The binder covers a patch of the PadR N-terminal domain-containing transcription regulator from Lactobacillaceae where helices present tyrosines, glycines and a lysine, bordered by a proline-bearing loop and a strand that carries an arginine.

Target sequence: MRQGISSQMLKGILQGVILMILSKEPEYGYSLSKKMNSYGLEDIPKGTIYPLLTAMQKRGLIEGKNKASAVGPTRKYYFITEDGQAAKKEFINEWYQLQQSINLLVEEEDPDEY

The starting design is a helical minibinder of 78 residues: PSREDLEKYADELVEEAKKKGKKIGELFNDAEKKAKNFSEEDAIEFFDILADKAEEKLGFSPEELMDYVFFVLSKYLQ

Modelled complex:
């Protein structure tokens, strides 16, 4: 029986997703959330994304630049760094290894139970 | 504050904003005053709850709500 996804595993997955999205173009909070939704990663809490981005910025994986907004508070746009590109590549390699390992276990399960 | 306290505070702020026709900026100003001494973890949870309730009960734009959540959390997180 599944106990839920650990907060550590969830953080690692979202970080890799964010790096892949930012490697294509810079994003801000809402546009990043929309991009995640377009890949089926829906209902991520608004208060979850900012602390994760802040941690990634402190680790040097992304940079933030504030830009003025005509109607609200300033927006911070996030750009992937060279270290972020390396972390993205590492995540993708680790994901393929994890996927292969889990698929071996899943194939031992009785499909009629699912 | 407990999780129940955070829910209660968010409900009170949203209900007052509804009664007085407050704009999103006014709601978040009031919420910042309430959260002044919250821990980083409590502030994260509180503003997430607030934004969800404001979207549901006041119909504020999800885009604007996220802009404001990011803005207020920038004061707790470096």
């Amino acid at each position: 029986m599944r106990q839920g996804i650990s907060s550590q595993m969830l953080k690692g997955i979202l970080q890799g997703v964010i790096l892949m999205i930012l490697s294509k173009e810079p994003e801000y909070g809402y546009s990043l959330s929309k991009k995640m939704n377009s890949y089926g990663l829906e209902d991520i809490p608004k208060g979850t994304i900012y602390p994760l981005l802040t941690a990634m910025q402190k680790r040097g994986l992304i940079e933030g630049k504030n830009k003025a907004s005509a109607v609200g508070p300033t927006r911070k746009y996030y750009f992937i760094t060279e270290d972020g590109q390396a972390a993205k590549k590492e995540f993708i390699n680790e994901w393929y290894q994890l996927q292969q390992s889990i698929n071996l276990l899943v194939e031992e399960e009785d499909p009629d139970e699912y | 504050p407990s999780r129940e306290d955070l829910e209660k505070y968010a409900d009170e702020l949203v209900e007052e904003a509804k009664k007085k026709g407050k704009k999103i900026g006014e709601l978040f100003n009031d919420a910042e005053k309430k959260a002044k001494n919250f821990s980083e973890e409590d502030a994260i949870e509180f503003f997430d709850i607030l934004a969800d309730k404001a979207e549901e009960k006041l119909g504020f734009s999800p885009e604007e709500l996220m802009d404001y959540v990011f803005f207020v959390l920038s004061k707790y997180l470096q």

Its third helix lies against target residues Pro45, Lys46, Gly47 and Pro51, while its fourth reaches the target's Tyr30, Tyr50, Pro73 and Arg75. All structures and outcomes here are computed predictions, untested by experiment. Each mutant carries swaps in the binder and is compared with the parent sequence, the best design up to that point.

Following Ile44→Met + Ser74→Met + Leu77→Met, the complex is predicted to be far less stable. In the parent, Ile44 rests on target Gly47 and Pro51, Leu77 on target Tyr50 and Pro51, and Ser74 grazes that tyrosine. The mutant cannot be placed reliably. Flexible methionines may fit this surface less well than branched side chains, and the starting design remains the parent.

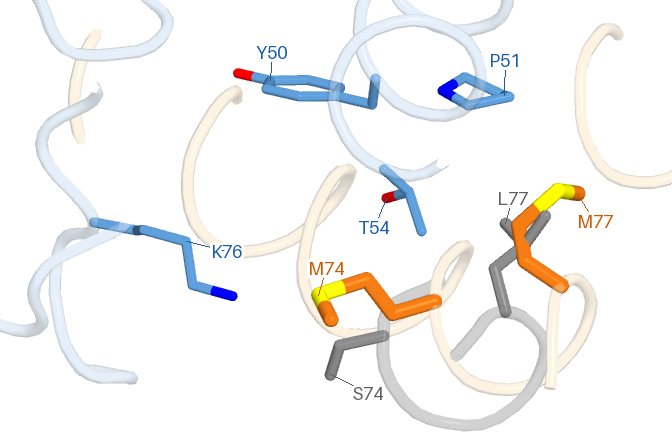
Leu77→Met and Ser74→Met beside target Tyr50, Pro51, Thr54 and Lys76, with old side chains gray, new ones orange and target residues blue. Each close-up shows one of several predicted models, with close polar atoms joined by dashes; some don't hold up in repeat predictions, and the text doesn't count them.

With Lys23→Thr + Ala31→Gly + Tyr68→Trp, the binder is expected to bind about as tightly as the parent sequence. Binder positions 23, in a loop, and 31, in helix 2, make no lasting contact with the target. At position 68, tryptophan lies on target Pro73 as tyrosine does, suggesting that either ring suits the proline. The swaps are not kept.

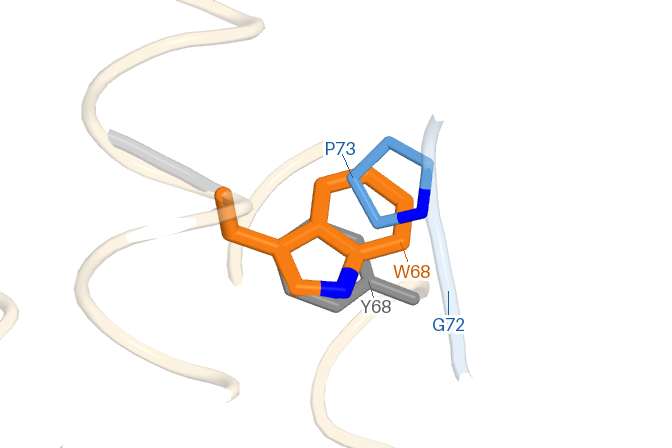
Tyr68→Trp beside target Gly72 and Pro73.

One would expect the Pro62→Ile + Met66→Arg + Tyr68→Met mutant to bind far more weakly than the parent. Pro62 only skims the target, but Met66 nestles among target Gly29, Tyr30, Ser33 and Lys46. Arginine would bring a positive charge next to that lysine, while methionine at 68 removes the ring facing target Pro73. Either could explain why no dependable pose emerges.

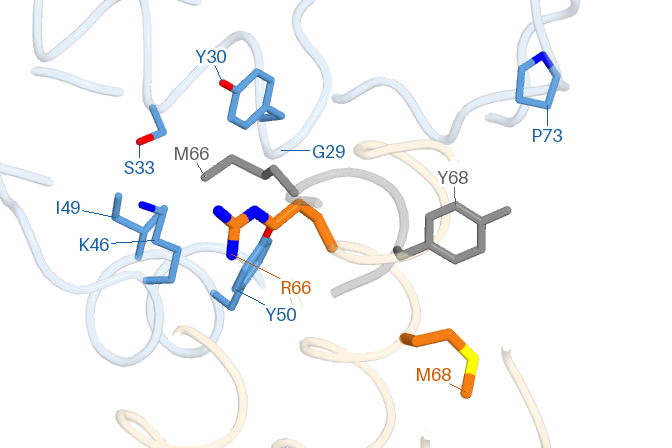
Met66→Arg and Tyr68→Met with target Gly29, Tyr30, Ser33, Lys46 and Pro73.

What Asp48→Glu + Asp52→Glu + Phe70→Trp produces is much weaker predicted binding. The parent's Asp48 hydrogen-bonds to the backbone of target Lys46 and Gly47, and its Asp52 forms a salt bridge with that lysine. Binder Phe70 fits against target Gly29, Ile49, Tyr50 and Leu53. The swaps preserve charge or aromatic character but add size, so crowding is plausible, although the mutant's placement is uncertain.

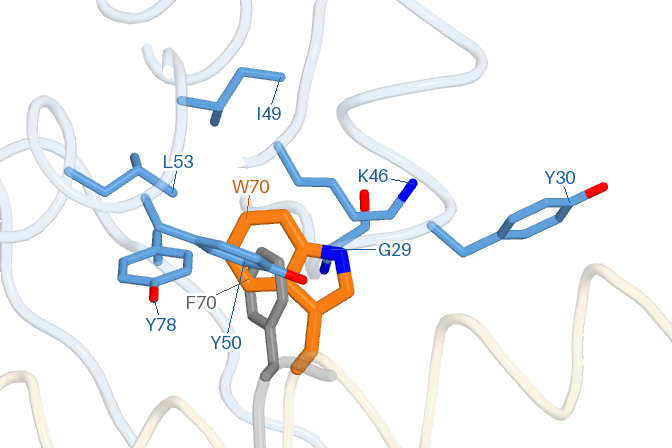
Phe70→Trp among target Gly29, Ile49, Tyr50 and Leu53.

Carrying Ala51→Val + Glu63→Val, the binder is predicted to attach far less firmly. In the parent, Ala51 touches target Lys46, while Glu63 hydrogen-bonds to target Tyr28, leans on Tyr30 and pairs with Arg75. Valine cannot supply those polar interactions and is a poorer helix former than either residue. No clear binding mode remains to show which swap matters more.

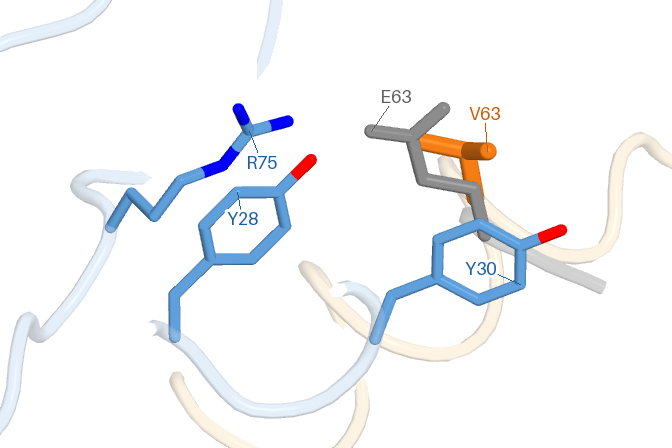
Glu63→Val beside target Tyr28, Tyr30 and Arg75.

Following Glu55→Ala + Asp67→Pro + Phe70→His, the modelled complex is much less stable. The swaps remove the acids that pair with target Lys46 and Arg75, respectively, and put a more polar ring at a hydrophobic site. Proline, lacking a backbone amide hydrogen, may also distort helix 4. With no trustworthy pose, these explanations remain inferences.

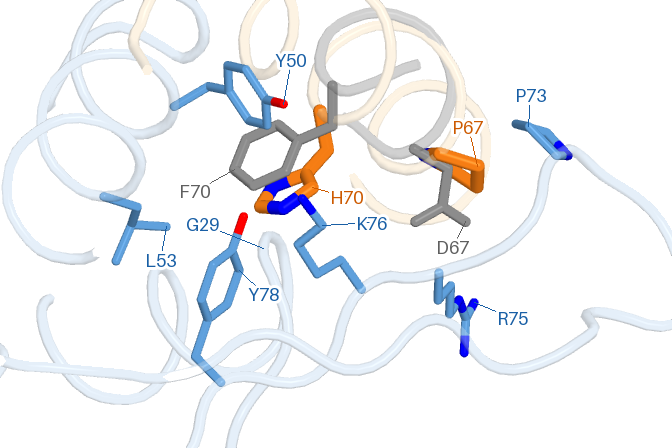
Phe70→His and Asp67→Pro, laid onto the parent's pose, near target Tyr50, Leu53, Pro73 and Arg75.

After Met66→Leu + Asp67→Asn, the binder is predicted to bind far less tightly. The parent's Asp67 lies against target Pro73 and forms a salt bridge with Arg75, which neutral asparagine cannot reproduce. Branched leucine may also fit less easily than methionine beside target Gly29 and Tyr30. Conservative as both swaps look, together they leave the binder without a well-defined position.

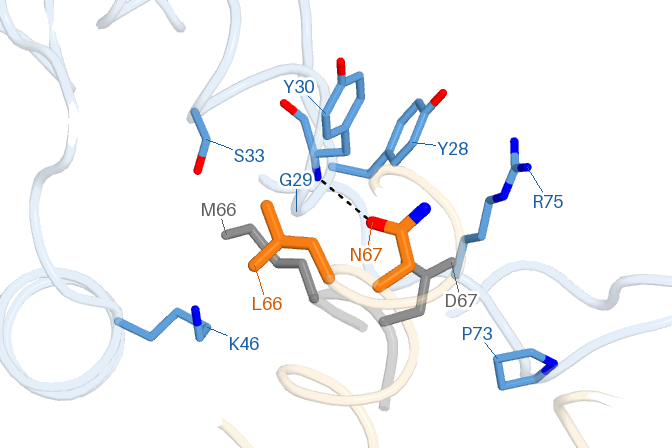
Met66→Leu and Asp67→Asn with target Gly29, Tyr30, Ser33, Pro73 and Arg75.

One would expect Asp48→Leu + Asp67→Tyr + Gln78→Leu to weaken binding greatly. A leucine side chain at 48 cannot hydrogen-bond to the backbone of target Lys46 and Gly47, and tyrosine at 67 offers no charge to target Arg75. The binder's terminal Gln78 only brushes target Lys58. The mutant has no settled pose, possibly because added bulk cannot replace these polar contacts.

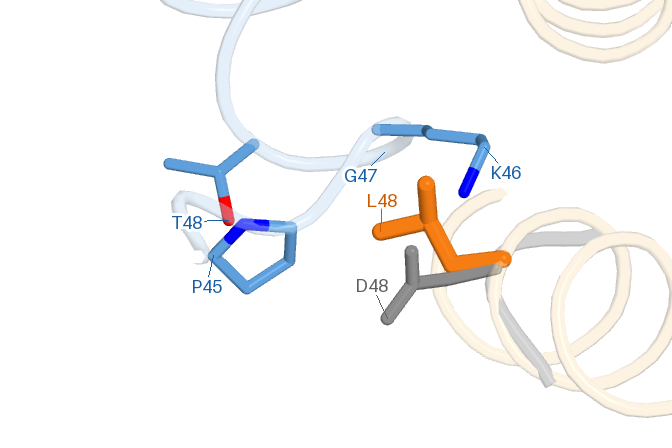
Asp48→Leu, laid onto the parent's pose, beside target Pro45, Lys46, Gly47 and Thr48.

What Glu56→Val + Leu73→Ile produces is weaker computed binding. Binder position 56 has no steady target contact either way, and isoleucine at 73 still meets target Tyr50. The binder's Val69 and Ser74 gain packing against target Lys46 and Tyr50, respectively, but its Glu55 loses the salt bridge to that lysine. This loss may outweigh the added packing.

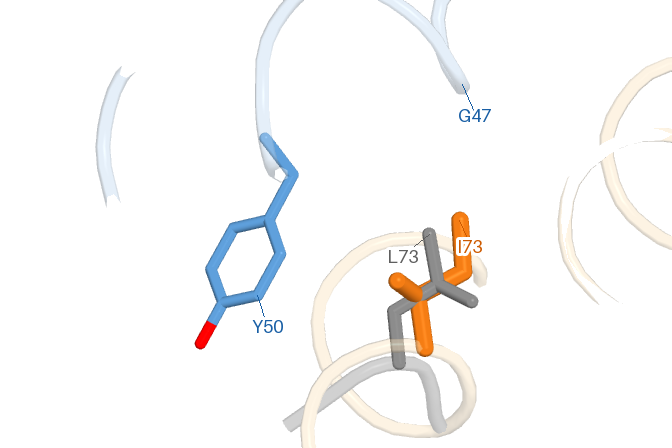
Leu73→Ile beside target Gly47 and Tyr50.

Carrying Glu56→Lys + Leu65→Ala + Tyr68→Trp, the binder is expected to attach more firmly. Lys56 makes no sustained contact, Ala65 grazes target Lys46 as leucine does, and Trp68 keeps a ring on target Pro73. Elsewhere, binder Val69 gains packing on target Lys46, while binder Asp52 loses its salt bridge and Ile44 and Asp48 lose some packing. These contacts do not readily explain the gain. The mutant becomes the parent sequence.

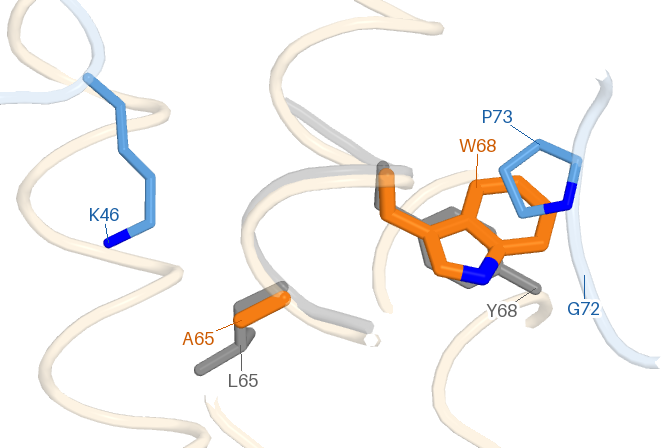
Tyr68→Trp and Leu65→Ala with target Lys46, Gly72 and Pro73.

Following Glu63→Tyr + Phe70→Trp, the complex is predicted to be far less stable. Tyrosine at 63 gives up the charge that pairs with target Arg75, and tryptophan at 70 needs more room beside target Ile49, Tyr50 and Leu53. Again a mutant containing Trp70 lacks a reliable pose, which hints at a size limit without isolating it.

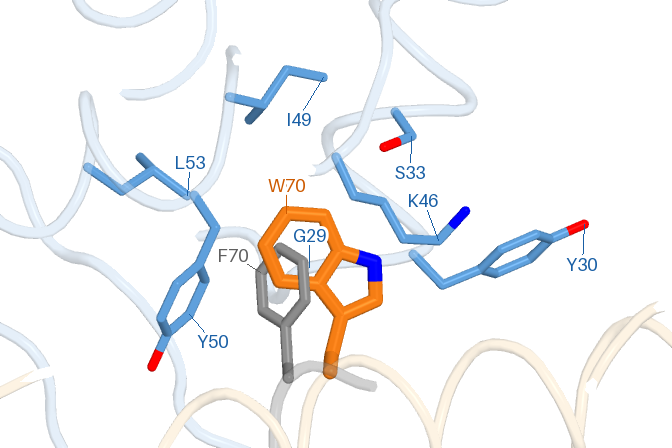
Phe70→Trp among target Gly29, Tyr30, Ile49, Tyr50 and Leu53.

With Pro1→Met + Met66→Phe, the binder is predicted to bind more tightly. Its first residue has no steady target contact before or after. Phe66 meets the same target residues as methionine, namely Gly29, Tyr30, Ser33 and Lys46. A flat, nonpolar ring may suit this surface, though its effect cannot be separated from the terminal swap. Both are carried forward.

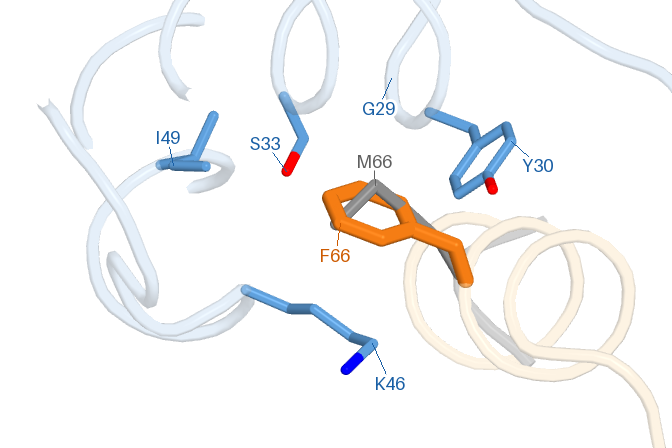
Met66→Phe among target Gly29, Tyr30, Ser33, Lys46 and Ile49.

One would expect the Ile44→Asn + Asp48→His + Trp68→Ile mutant to bind much more weakly than its parent. There, Ile44 covers target Gly47, and Asp48 hydrogen-bonds to that glycine's backbone. Polar asparagine and bulky histidine are probably poor substitutes in these roles, and isoleucine at 68 removes the ring on target Pro73. The mutant's own contacts cannot be assigned with confidence.

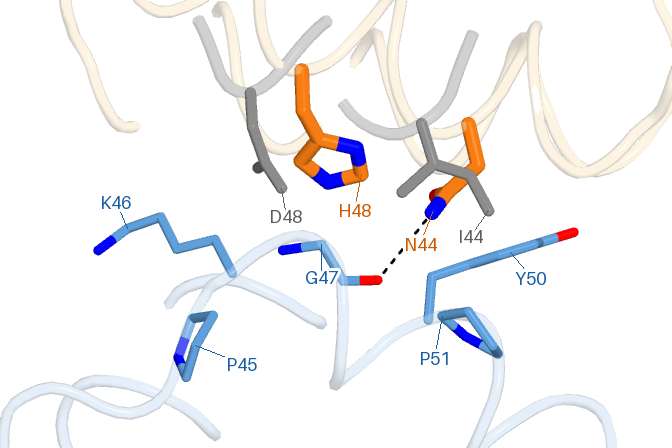
Asp48→His and Ile44→Asn beside target Pro45, Lys46, Gly47 and Pro51.

What Ala51→Gly + Glu64→Leu + Phe66→Met produces is tighter predicted binding. Gly51, like alanine, only just reaches target Lys46, and the restored Met66 keeps the neighbours of phenylalanine. Leu64 lightly touches target Val71 and Gly72, where glutamate makes no steady contact. Binder Ile44, Asp48 and Asp52 regain interactions with target Pro51, Gly47 and Lys46, respectively. Glycine may let helix 3 settle closer, but no swap can be credited alone. All three enter the parent sequence.

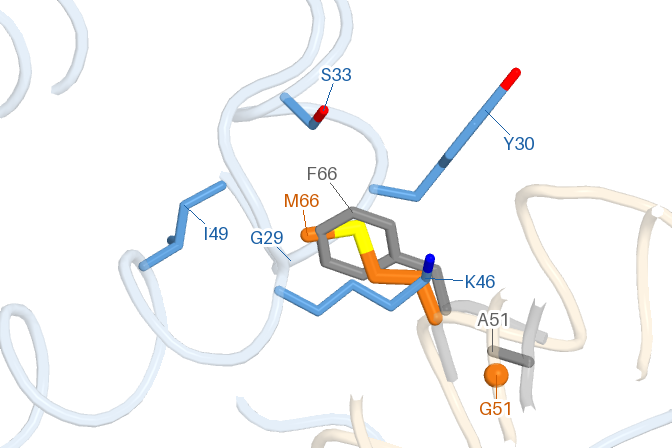
Phe66→Met and Ala51→Gly with target Gly29, Tyr30, Ser33 and Lys46.

Carrying Glu63→Met + Asp67→Gly + Trp68→Met, the binder is expected to attach far less firmly. The swaps strip away the acids that hold target Arg75 and the ring that covers target Pro73, and glycine may loosen helix 4. No convincing pose is found, consistent with a need for negative charge opposite the arginine.

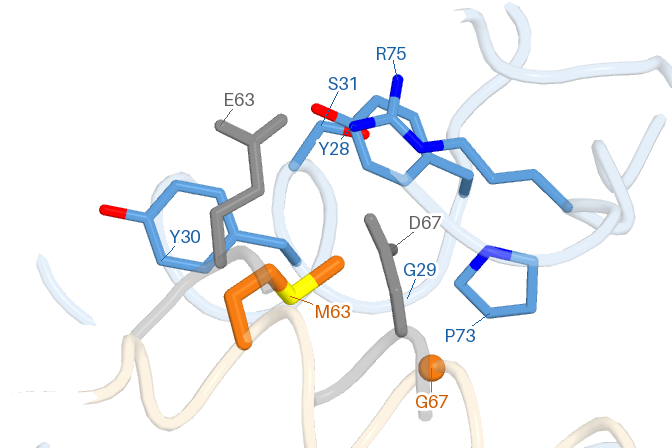
Glu63→Met and Asp67→Gly, laid onto the parent's pose, near target Tyr28, Tyr30, Pro73 and Arg75.

Following Pro62→His + Gln78→Asp, the computed complex is much less stable. Both original residues touch the target only lightly. His62 now rests on target Tyr30, and Asp78 hydrogen-bonds to target Tyr50 and pairs with Lys76. However, binder Asp48 loses its hydrogen bond to the target's Lys46 backbone and its packing on Gly47, and binder Ile44 leaves target Pro51. The new peripheral contacts may come at the cost of seating helix 3.

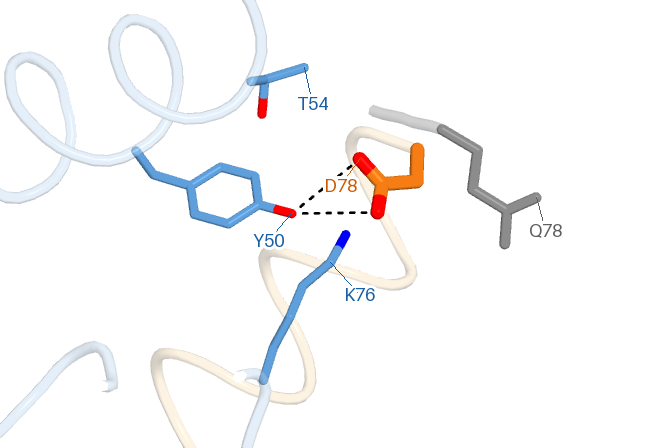
Gln78→Asp beside target Tyr50, Thr54 and Lys76.

After Leu64→Met + Leu73→Trp + Leu77→Tyr, the binder is predicted to bind far less tightly. Met64 grazes target Val71. Both new rings keep contact with target Tyr50, with Trp73 also reaching target Lys46 and Gly47, and Tyr77 trading target Pro51 for Thr54. Binder Asp48 loses its hydrogen bonds to the target backbone, and binder Phe70 its contact with the lysine, suggesting that the added bulk displaces them.

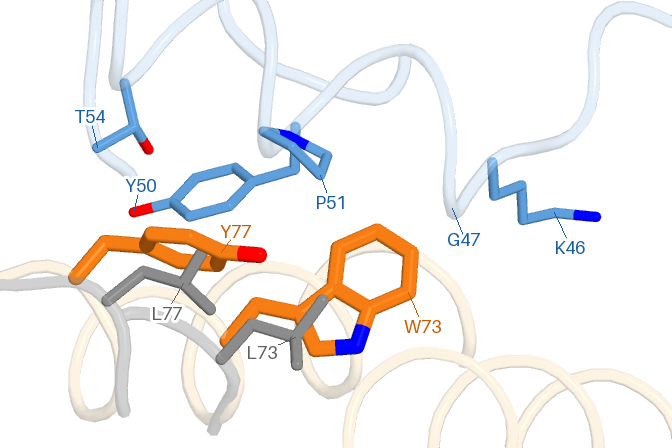
Leu77→Tyr and Leu73→Trp with target Lys46, Gly47, Tyr50, Pro51 and Thr54.

One would expect the Ala65→Leu + Phe70→Glu mutant to bind far more weakly. Leu65 has no steady target contact. Glu70 keeps target Tyr50 and hydrogen-bonds to target Tyr78, but abandons Gly29, Lys46, Ile49 and Leu53, probably because a carboxylate suits this largely nonpolar site poorly. Binder Asp48 again loses its hold on the target backbone, and new contacts from binder Leu64 and Met66 evidently do not compensate.

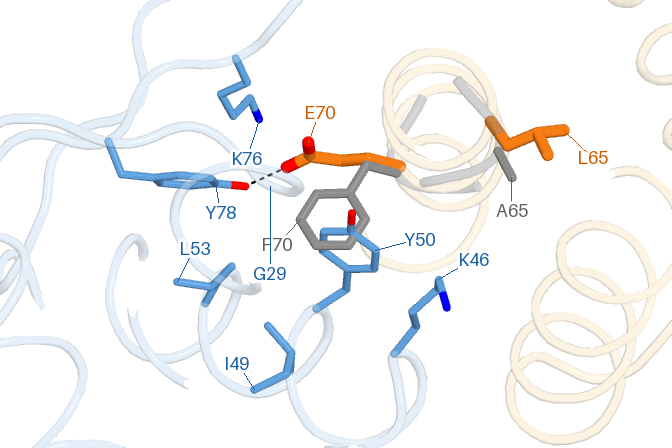
Phe70→Glu and Ala65→Leu with target Lys46, Ile49, Tyr50, Leu53 and Tyr78.

What Glu63→Leu + Phe71→Trp + Leu77→Phe produces is much weaker modelled binding. Leucine at 63 cannot maintain the polar links to target Tyr28 and Arg75. The other swaps enlarge side chains that already rest on the target, Phe71 on its Pro73 and Leu77 on its Tyr50 and Pro51. The mutant's orientation is unresolved, so lost charge and crowding both remain possible causes.

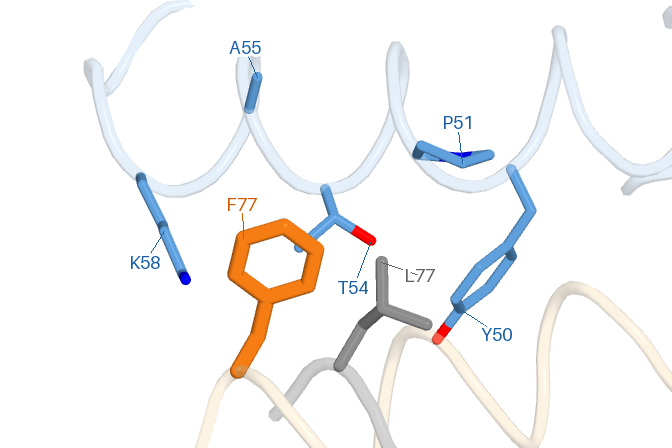
Leu77→Phe, laid onto the parent's pose, beside target Tyr50, Pro51, Thr54 and Lys58.

The best design overall carries Pro1→Met + Ala51→Gly + Glu56→Lys + Glu64→Leu + Leu65→Ala + Tyr68→Trp. It has a confidently modelled interface and is predicted to bind far more tightly than the starting design.

Final sequence: MSREDLEKYADELVEEAKKKGKKIGELFNDAEKKAKNFSEEDAIEFFDILGDKAEKKLGFSPELAMDWVFFVLSKYLQ

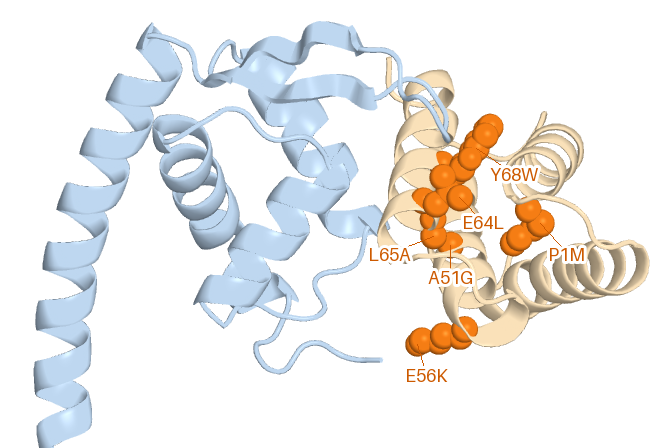
The final complex, with the target pale blue, the binder pale orange and side chains that differ from the start as orange spheres.

The predictions favor a binder with a nonpolar centre flanked by well-placed acids, although grouped swaps leave individual contributions uncertain. At the centre, binder position 70 suits phenylalanine against target Ile49, Tyr50 and Leu53, and position 66 accepts methionine or phenylalanine beside target Tyr30. The binder's Ile44, Leu73 and Leu77 provide aliphatic cover for target Gly47, Tyr50 and Pro51, while aromatic rings at 68 and 71 meet target Pro73. Among the binder's acids, Asp48 holds the backbone of target Lys46 and Gly47, Asp52 and Glu55 pair with that lysine, and Glu63 and Asp67 engage target Arg75.

Small residues at binder positions 51 and 65 and leucine at 64 accompany predicted gains. The predictions disfavor removing the acids at 48, 63 or 67, placing charge at 66 or 70, adding bulk at 70, 73 or 77, and gaining peripheral contacts at the expense of the hydrogen bonds made by Asp48.